Scientist: Which surface of the target does the binder cover?

Colleague: A strand face rich in aromatic side chains, bordered by loops carrying charged residues. The target is a CspA family cold shock protein from Actinomycetes. All structures and effects on binding here come from computation, not from experiment.

Scientist: The target sequence is: MPDEALLTGAVKWFHRDRGYGFITRDDGGPDVFLHYSALPDSCRNAFRRRIVDTAQRVQFRVIQERKGPLAAEVQLLAGGTK

The starting design, a 70-residue minibinder, is: GVSEAEIKRLIKNNGFPEGSADFKELLEFLLEVVPELERAGYSDEQILDILQDIIDDFKRELAQKQAANQ

Predicted structure:
């Protein structure tokens, strides 16, 4: 069954030069692969690359692709680093 | 699991000969990513597909740098 609910979590780490990283899920599920293309345009830096910082709180969906679960439709949440 | 030998083969199959600077750079990064994918429960097939995407992005960036410098 596809996941119907939006999930929340935090960026575990994100490699700025390669544009890949992982999200730790609040619900205790396994970490989810994050590609820069799933990040919103608001994440673009001065060099037009979409980046995000470690510990950034996020709302996202998990989509199931041939290459496995991927983060999708990522939005940054206001709030602390917890 | 996806072995270092499999990662090296994937990089070579994408046109980066062993011993080249680009091969070394890709190998170092992919060796960092694979354990995280394994810990997160991705299958070997899924991991290899993700690694191929990473290599494709690397090729695209390299071509862009070469075009800008030439």
């Amino acid at each position: 069954m596809p996941d119907e609910a939006l999930l929340t979590g935090a960026v575990k780490w994100f490699h700025r030069d390669r544009g890949y990283g992982f999200i730790t899920r609040d619900d205790g599920g396994p970490d989810v692969f994050l590609h820069y293309s799933a990040l919103p345009d608001s994440c673009r830096n001065a060099f037009r690359r979409r980046i995000v910082d470690t510990a950034q709180r996020v709302q996202f969906r998990v989509i199931q692709e041939r290459k496995g679960p991927l983060a999708a439709e990522v939005q940054l949440l206001a709030g602390g680093t917890k | 699991g996806v072995s270092e030998a499999e990662i090296k083969r994937l990089i070579k199959n994408n046109g980066f000969p062993e011993g080249s600077a680009d091969f070394k750079e890709l190998l170092e990064f992919l060796l960092e990513v694979v354990p995280e994918l394994e810990r997160a429960g991705y299958s070997d097939e899924q991991i290899l597909d993700i690694l191929q995407d990473i290599i494709d992005d690397f090729k695209r960036e390299l071509a862009q740098k070469q075009a800008a410098n030439q």

What does D49L do in binder helix 3?

Colleague: It is expected to enhance affinity. The aspartate rests against target K67, while leucine reaches R66 too, probably suiting the nonpolar stems of both side chains. D49L is carried forward.

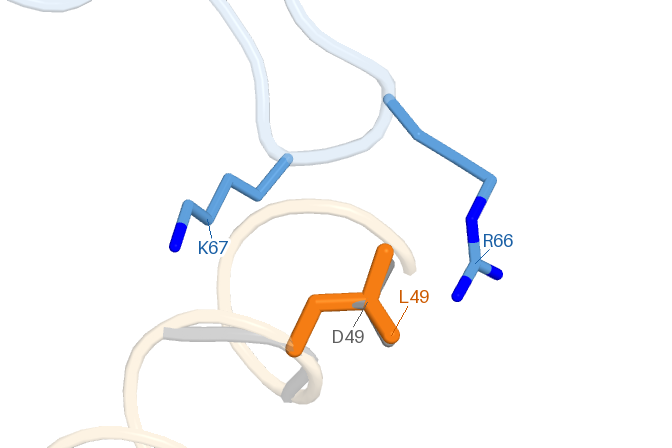
D49L beside target R66 and K67, with the old side chain gray, the new one orange and target residues blue. These views use one predicted model apiece and draw its polar contacts as dashes; the text counts only contacts that most of the models share.

Scientist: And I50R, next door?

Colleague: Predicted affinity is lower. Isoleucine touches target F33 and K67, arginine only F33, and binder Y42 loses its hold on F33. A long, charged side chain seems ill suited here.

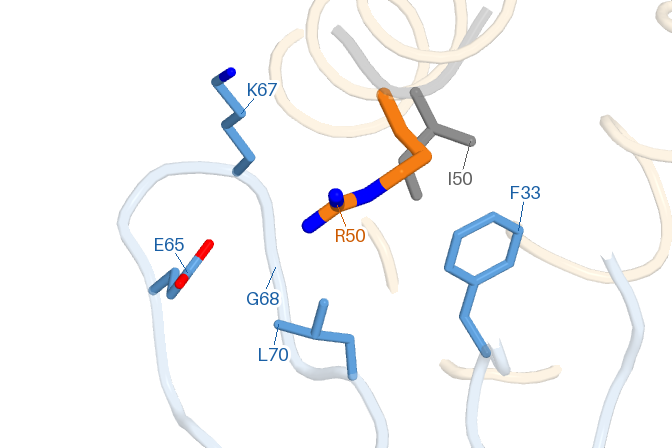
I50R with target F33, E65, K67, G68 and L70.

Scientist: What about D22E in helix 2?

Colleague: That is predicted to be neutral. Neither residue makes lasting contact with the target, so D22 stays.

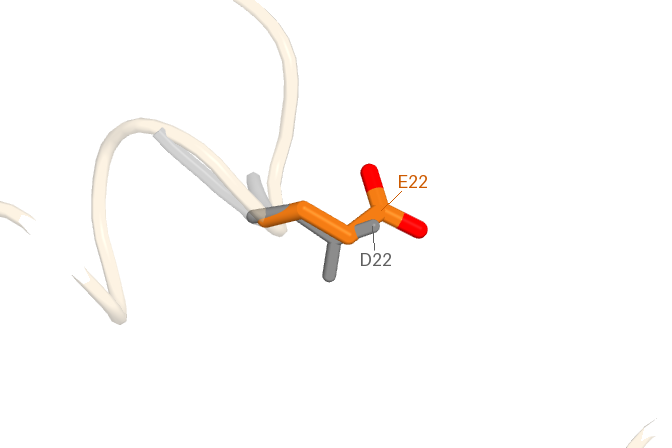
D22E, with no target residue near enough to draw.

Scientist: How does E36D fare?

Colleague: The modelled interaction gets weaker. Both acids form a salt bridge with target K12 and touch F22, but aspartate trades packing against W13 for a hydrogen bond. Glutamate's extra methylene may cover that ring better.

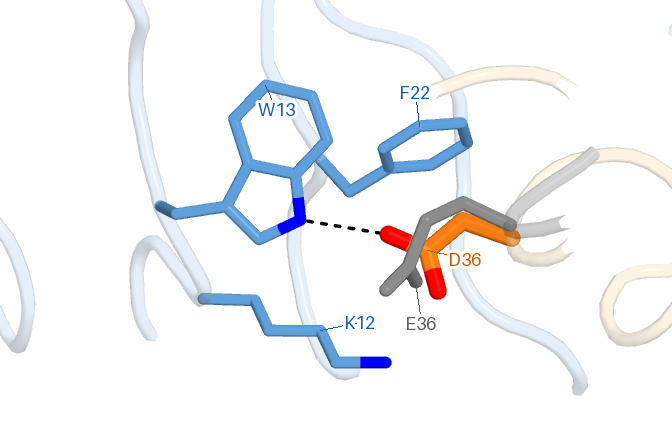
E36D with target K12, W13 and F22.

Scientist: What comes of D57E in helix 3?

Colleague: It is predicted to be beneficial. In the best design so far, aspartate only grazes target H35. Glutamate hydrogen-bonds to target Y20, H35 and Y36 and leans on Y36, so added reach probably helps. It is kept alongside D49L.

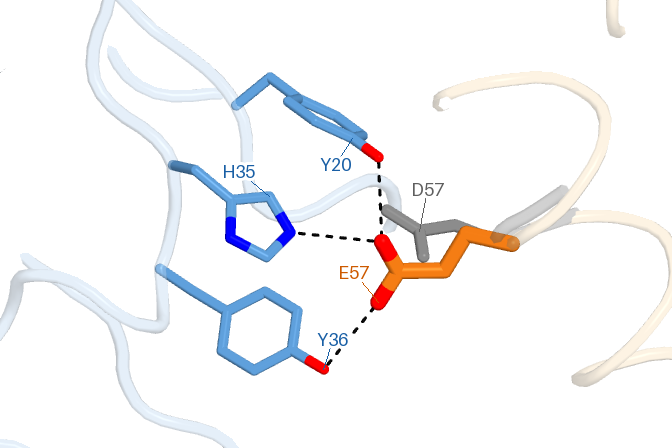
D57E with target Y20, H35 and Y36.

Scientist: And E57P at that position?

Colleague: Predicted affinity is far lower. All the glutamate's target contacts disappear, and binder F29 leaves target Y20. Proline offers no polar side chain and may also distort the helix.

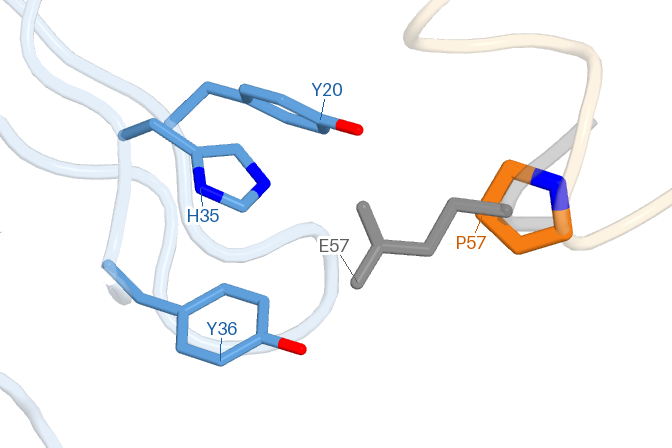
E57P with target Y20, H35 and Y36.

Scientist: What does I50R do with L49 and E57 in place?

Colleague: It is predicted to be very harmful. Arginine keeps isoleucine's partners, target F33 and K67, but binder F29, E36 and A40 lose packing against target Y20, W13 and D31, respectively. Both I50R candidates lose contacts elsewhere, suggesting that arginine unsettles the wider fit.

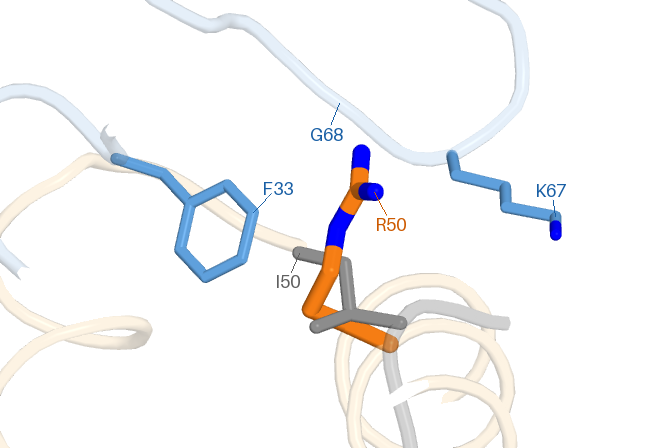
I50R with target F33, K67 and G68.

Scientist: How about E32L in helix 2?

Colleague: The modelled interaction gets stronger. Glutamate merely brushes target W13 and H15, whereas leucine settles against W13, plausibly a better match for its broad ring. Binder E36 gains a hydrogen bond to W13, though E57 loses its bond to target H35 and its packing against target Y36. E32L joins the retained edits.

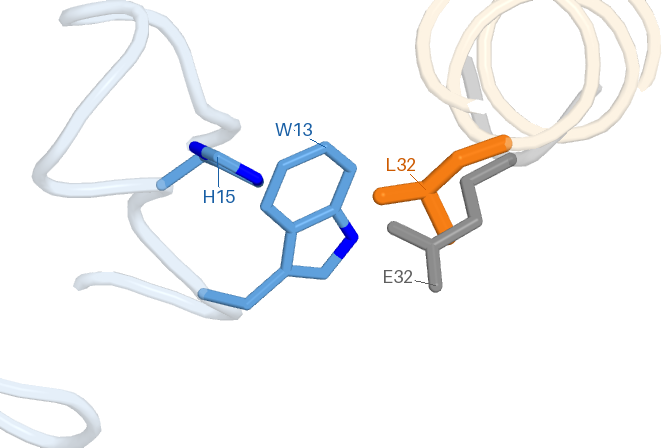
E32L with target W13 and H15.

Scientist: Does L51A make a difference?

Colleague: It is predicted to be harmless, but no improvement. Neither side chain engages the target consistently, and L51 remains.

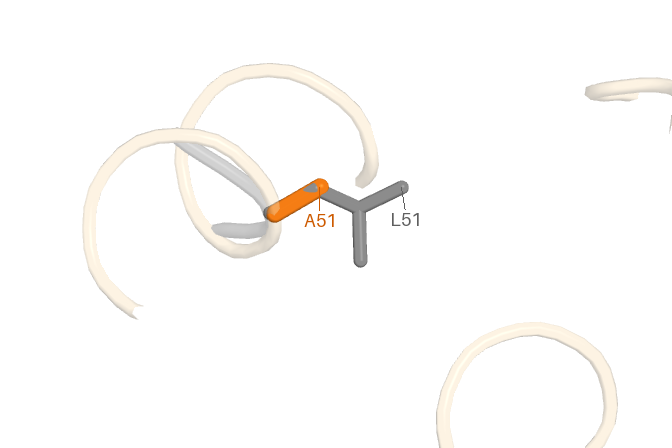
L51A, with no target residue within drawing range.

Scientist: What happens with F58W?

Colleague: It is expected to reduce affinity. Either ring lies against target R18, but with tryptophan, binder E61 loses its salt bridge to that arginine. That may outweigh the hydrogen bonds binder E57 gains to target Y20 and H35.

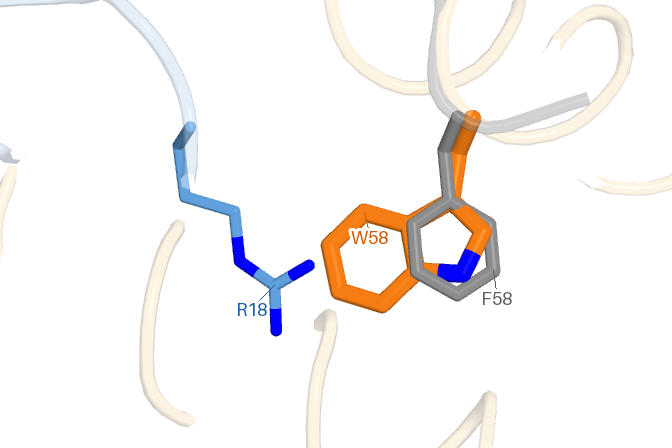
F58W with target R18.

Scientist: And L37F in helix 2?

Colleague: The modelled interaction gets much weaker. Both residues sit against target F22 and F33, while contact with target W13 passes from binder L32 to V33. The larger ring may shift the helix, though the contacts don't explain so large a drop.

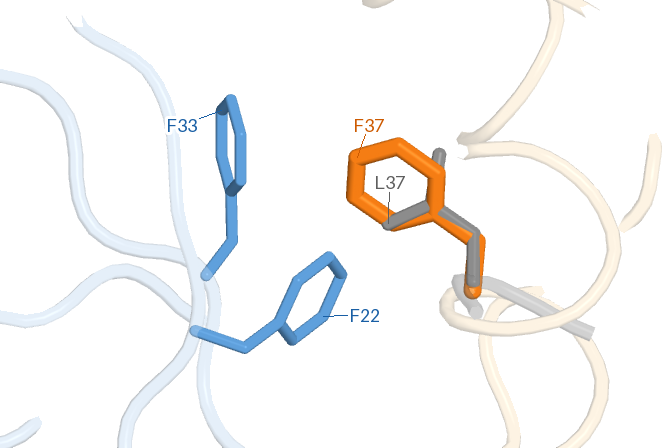
L37F with target F22 and F33.

Scientist: What about reversing a charge with E61R?

Colleague: That is predicted to be deleterious. The salt bridge to target R18 goes. The new arginine hydrogen-bonds to the backbone of target D17 but lies near target R49, where like charges probably repel.

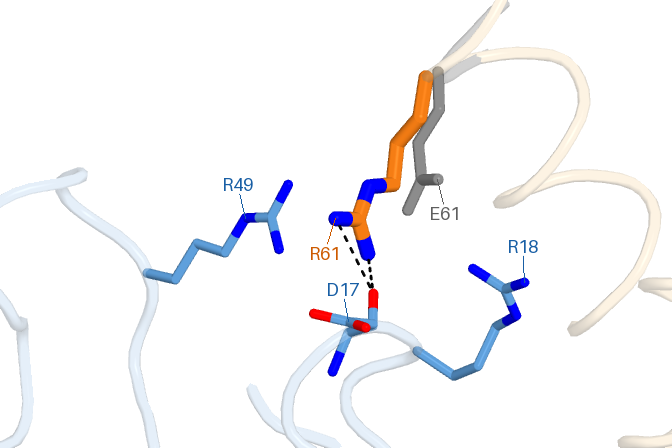
E61R with target D17, R18 and R49.

Scientist: How does D53S compare?

Colleague: Predicted affinity is about the same. Serine gives up a salt bridge with target K67 and hardly reaches K67 or Y20. Binder E57 gains hydrogen bonds to target Y20 and H35, which may compensate. D53 stays.

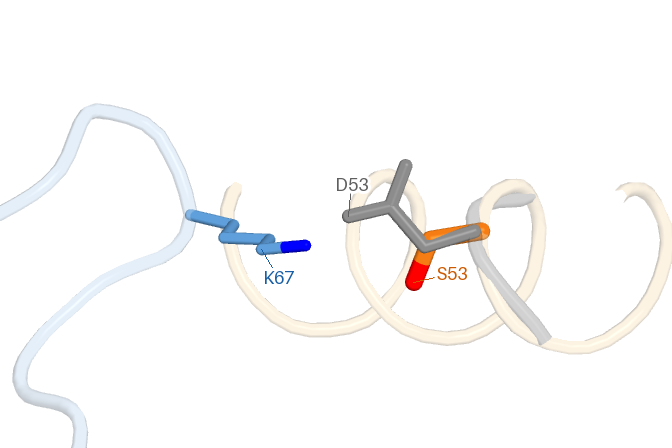
D53S with target K67.

Scientist: And Q46D, earlier in helix 3?

Colleague: It is predicted to be harmful. Glutamine touches target K67 and G68, aspartate only K67, and binder Y42 also loses G68. Despite contacts gained elsewhere, covering this loop seems to matter more than adding negative charge.

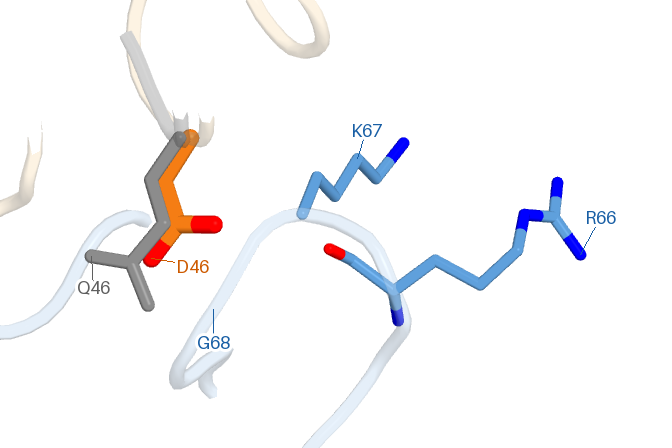
Q46D with target R66, K67 and G68.

Scientist: What does swapping isomers with I54L do?

Colleague: It is expected to reduce affinity sharply. Both residues meet target Y20, yet binder L32 loses its packing and E36 its hydrogen bond at target W13. The different branching may alter how the binder sits.

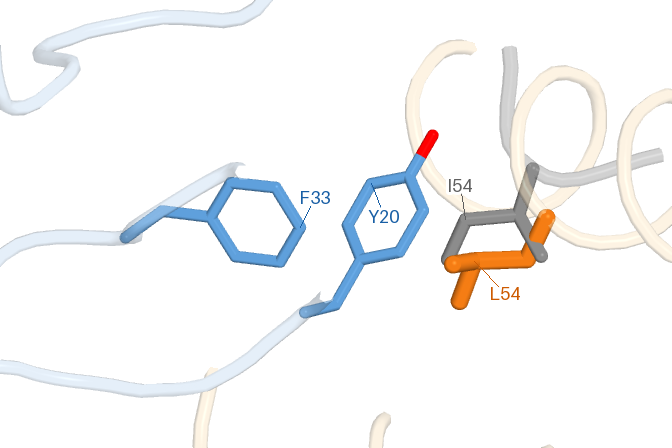
I54L with target Y20 and F33.

Scientist: How about E25W in helix 2?

Colleague: Predicted affinity is lower. Packing and a backbone hydrogen bond replace the salt bridge to target R18, which apparently prefers an acid here.

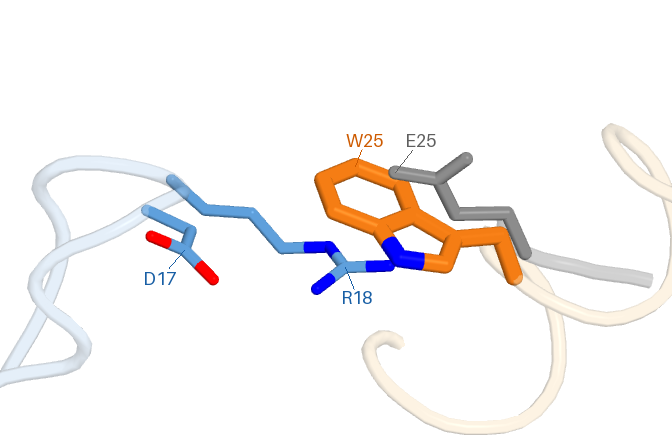
E25W with target D17 and R18.

Scientist: And E45T in helix 3?

Colleague: The modelled interaction is essentially unchanged. Glutamate only skims target R66 and threonine has no stable contact, so there is probably little to lose. The edit is not adopted.

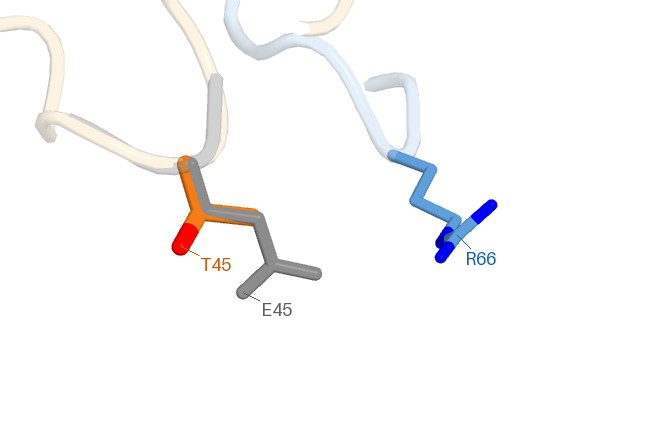
E45T with target R66.

Scientist: Which design comes out best overall?

Colleague: The one carrying E32L/D49L/D57E. Its predicted affinity is far higher than the starting design's, and its interface is modelled with confidence. Its sequence is: GVSEAEIKRLIKNNGFPEGSADFKELLEFLLLVVPELERAGYSDEQILLILQDIIDEFKRELAQKQAANQ

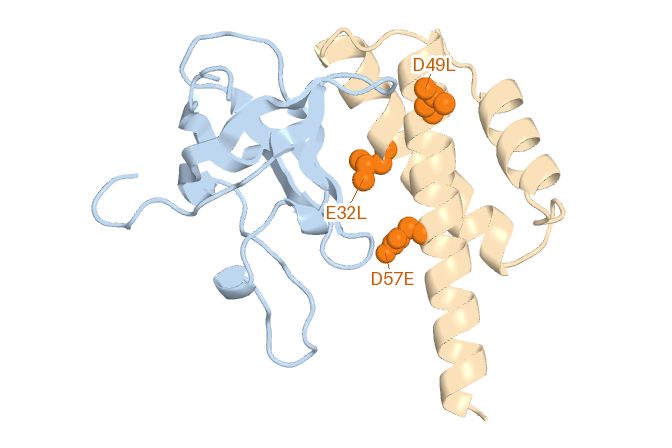
The final complex, with the target pale blue, the binder pale orange and side chains differing from the start as orange spheres.

Scientist: So what does this target want from a binder?

Colleague: The predictions favor closely fitted nonpolar side chains over the aromatic face: binder L32 on target W13, L37 on F22 and F33, I50 on F33, and I54 on Y20. Binder F29 and Y42 also cover this region, though no candidate varies them. At the target's R66–G68 loop, leucine is preferred to aspartate at binder position 49, and glutamine to aspartate at 46.

Around the rim, they favor glutamates: binder E36 pairing with target K12, E57 reaching target Y36, and E25 and E61 pairing with target R18, against which binder F58 rests. Binder positions 22, 45, 51 and 53 tolerate the edits tried.

They argue against arginine at binder positions 50 and 61, proline at 57, bulkier rings at 25, 37 and 58, a shorter acid at 36, and even the switch from isoleucine to leucine at 54.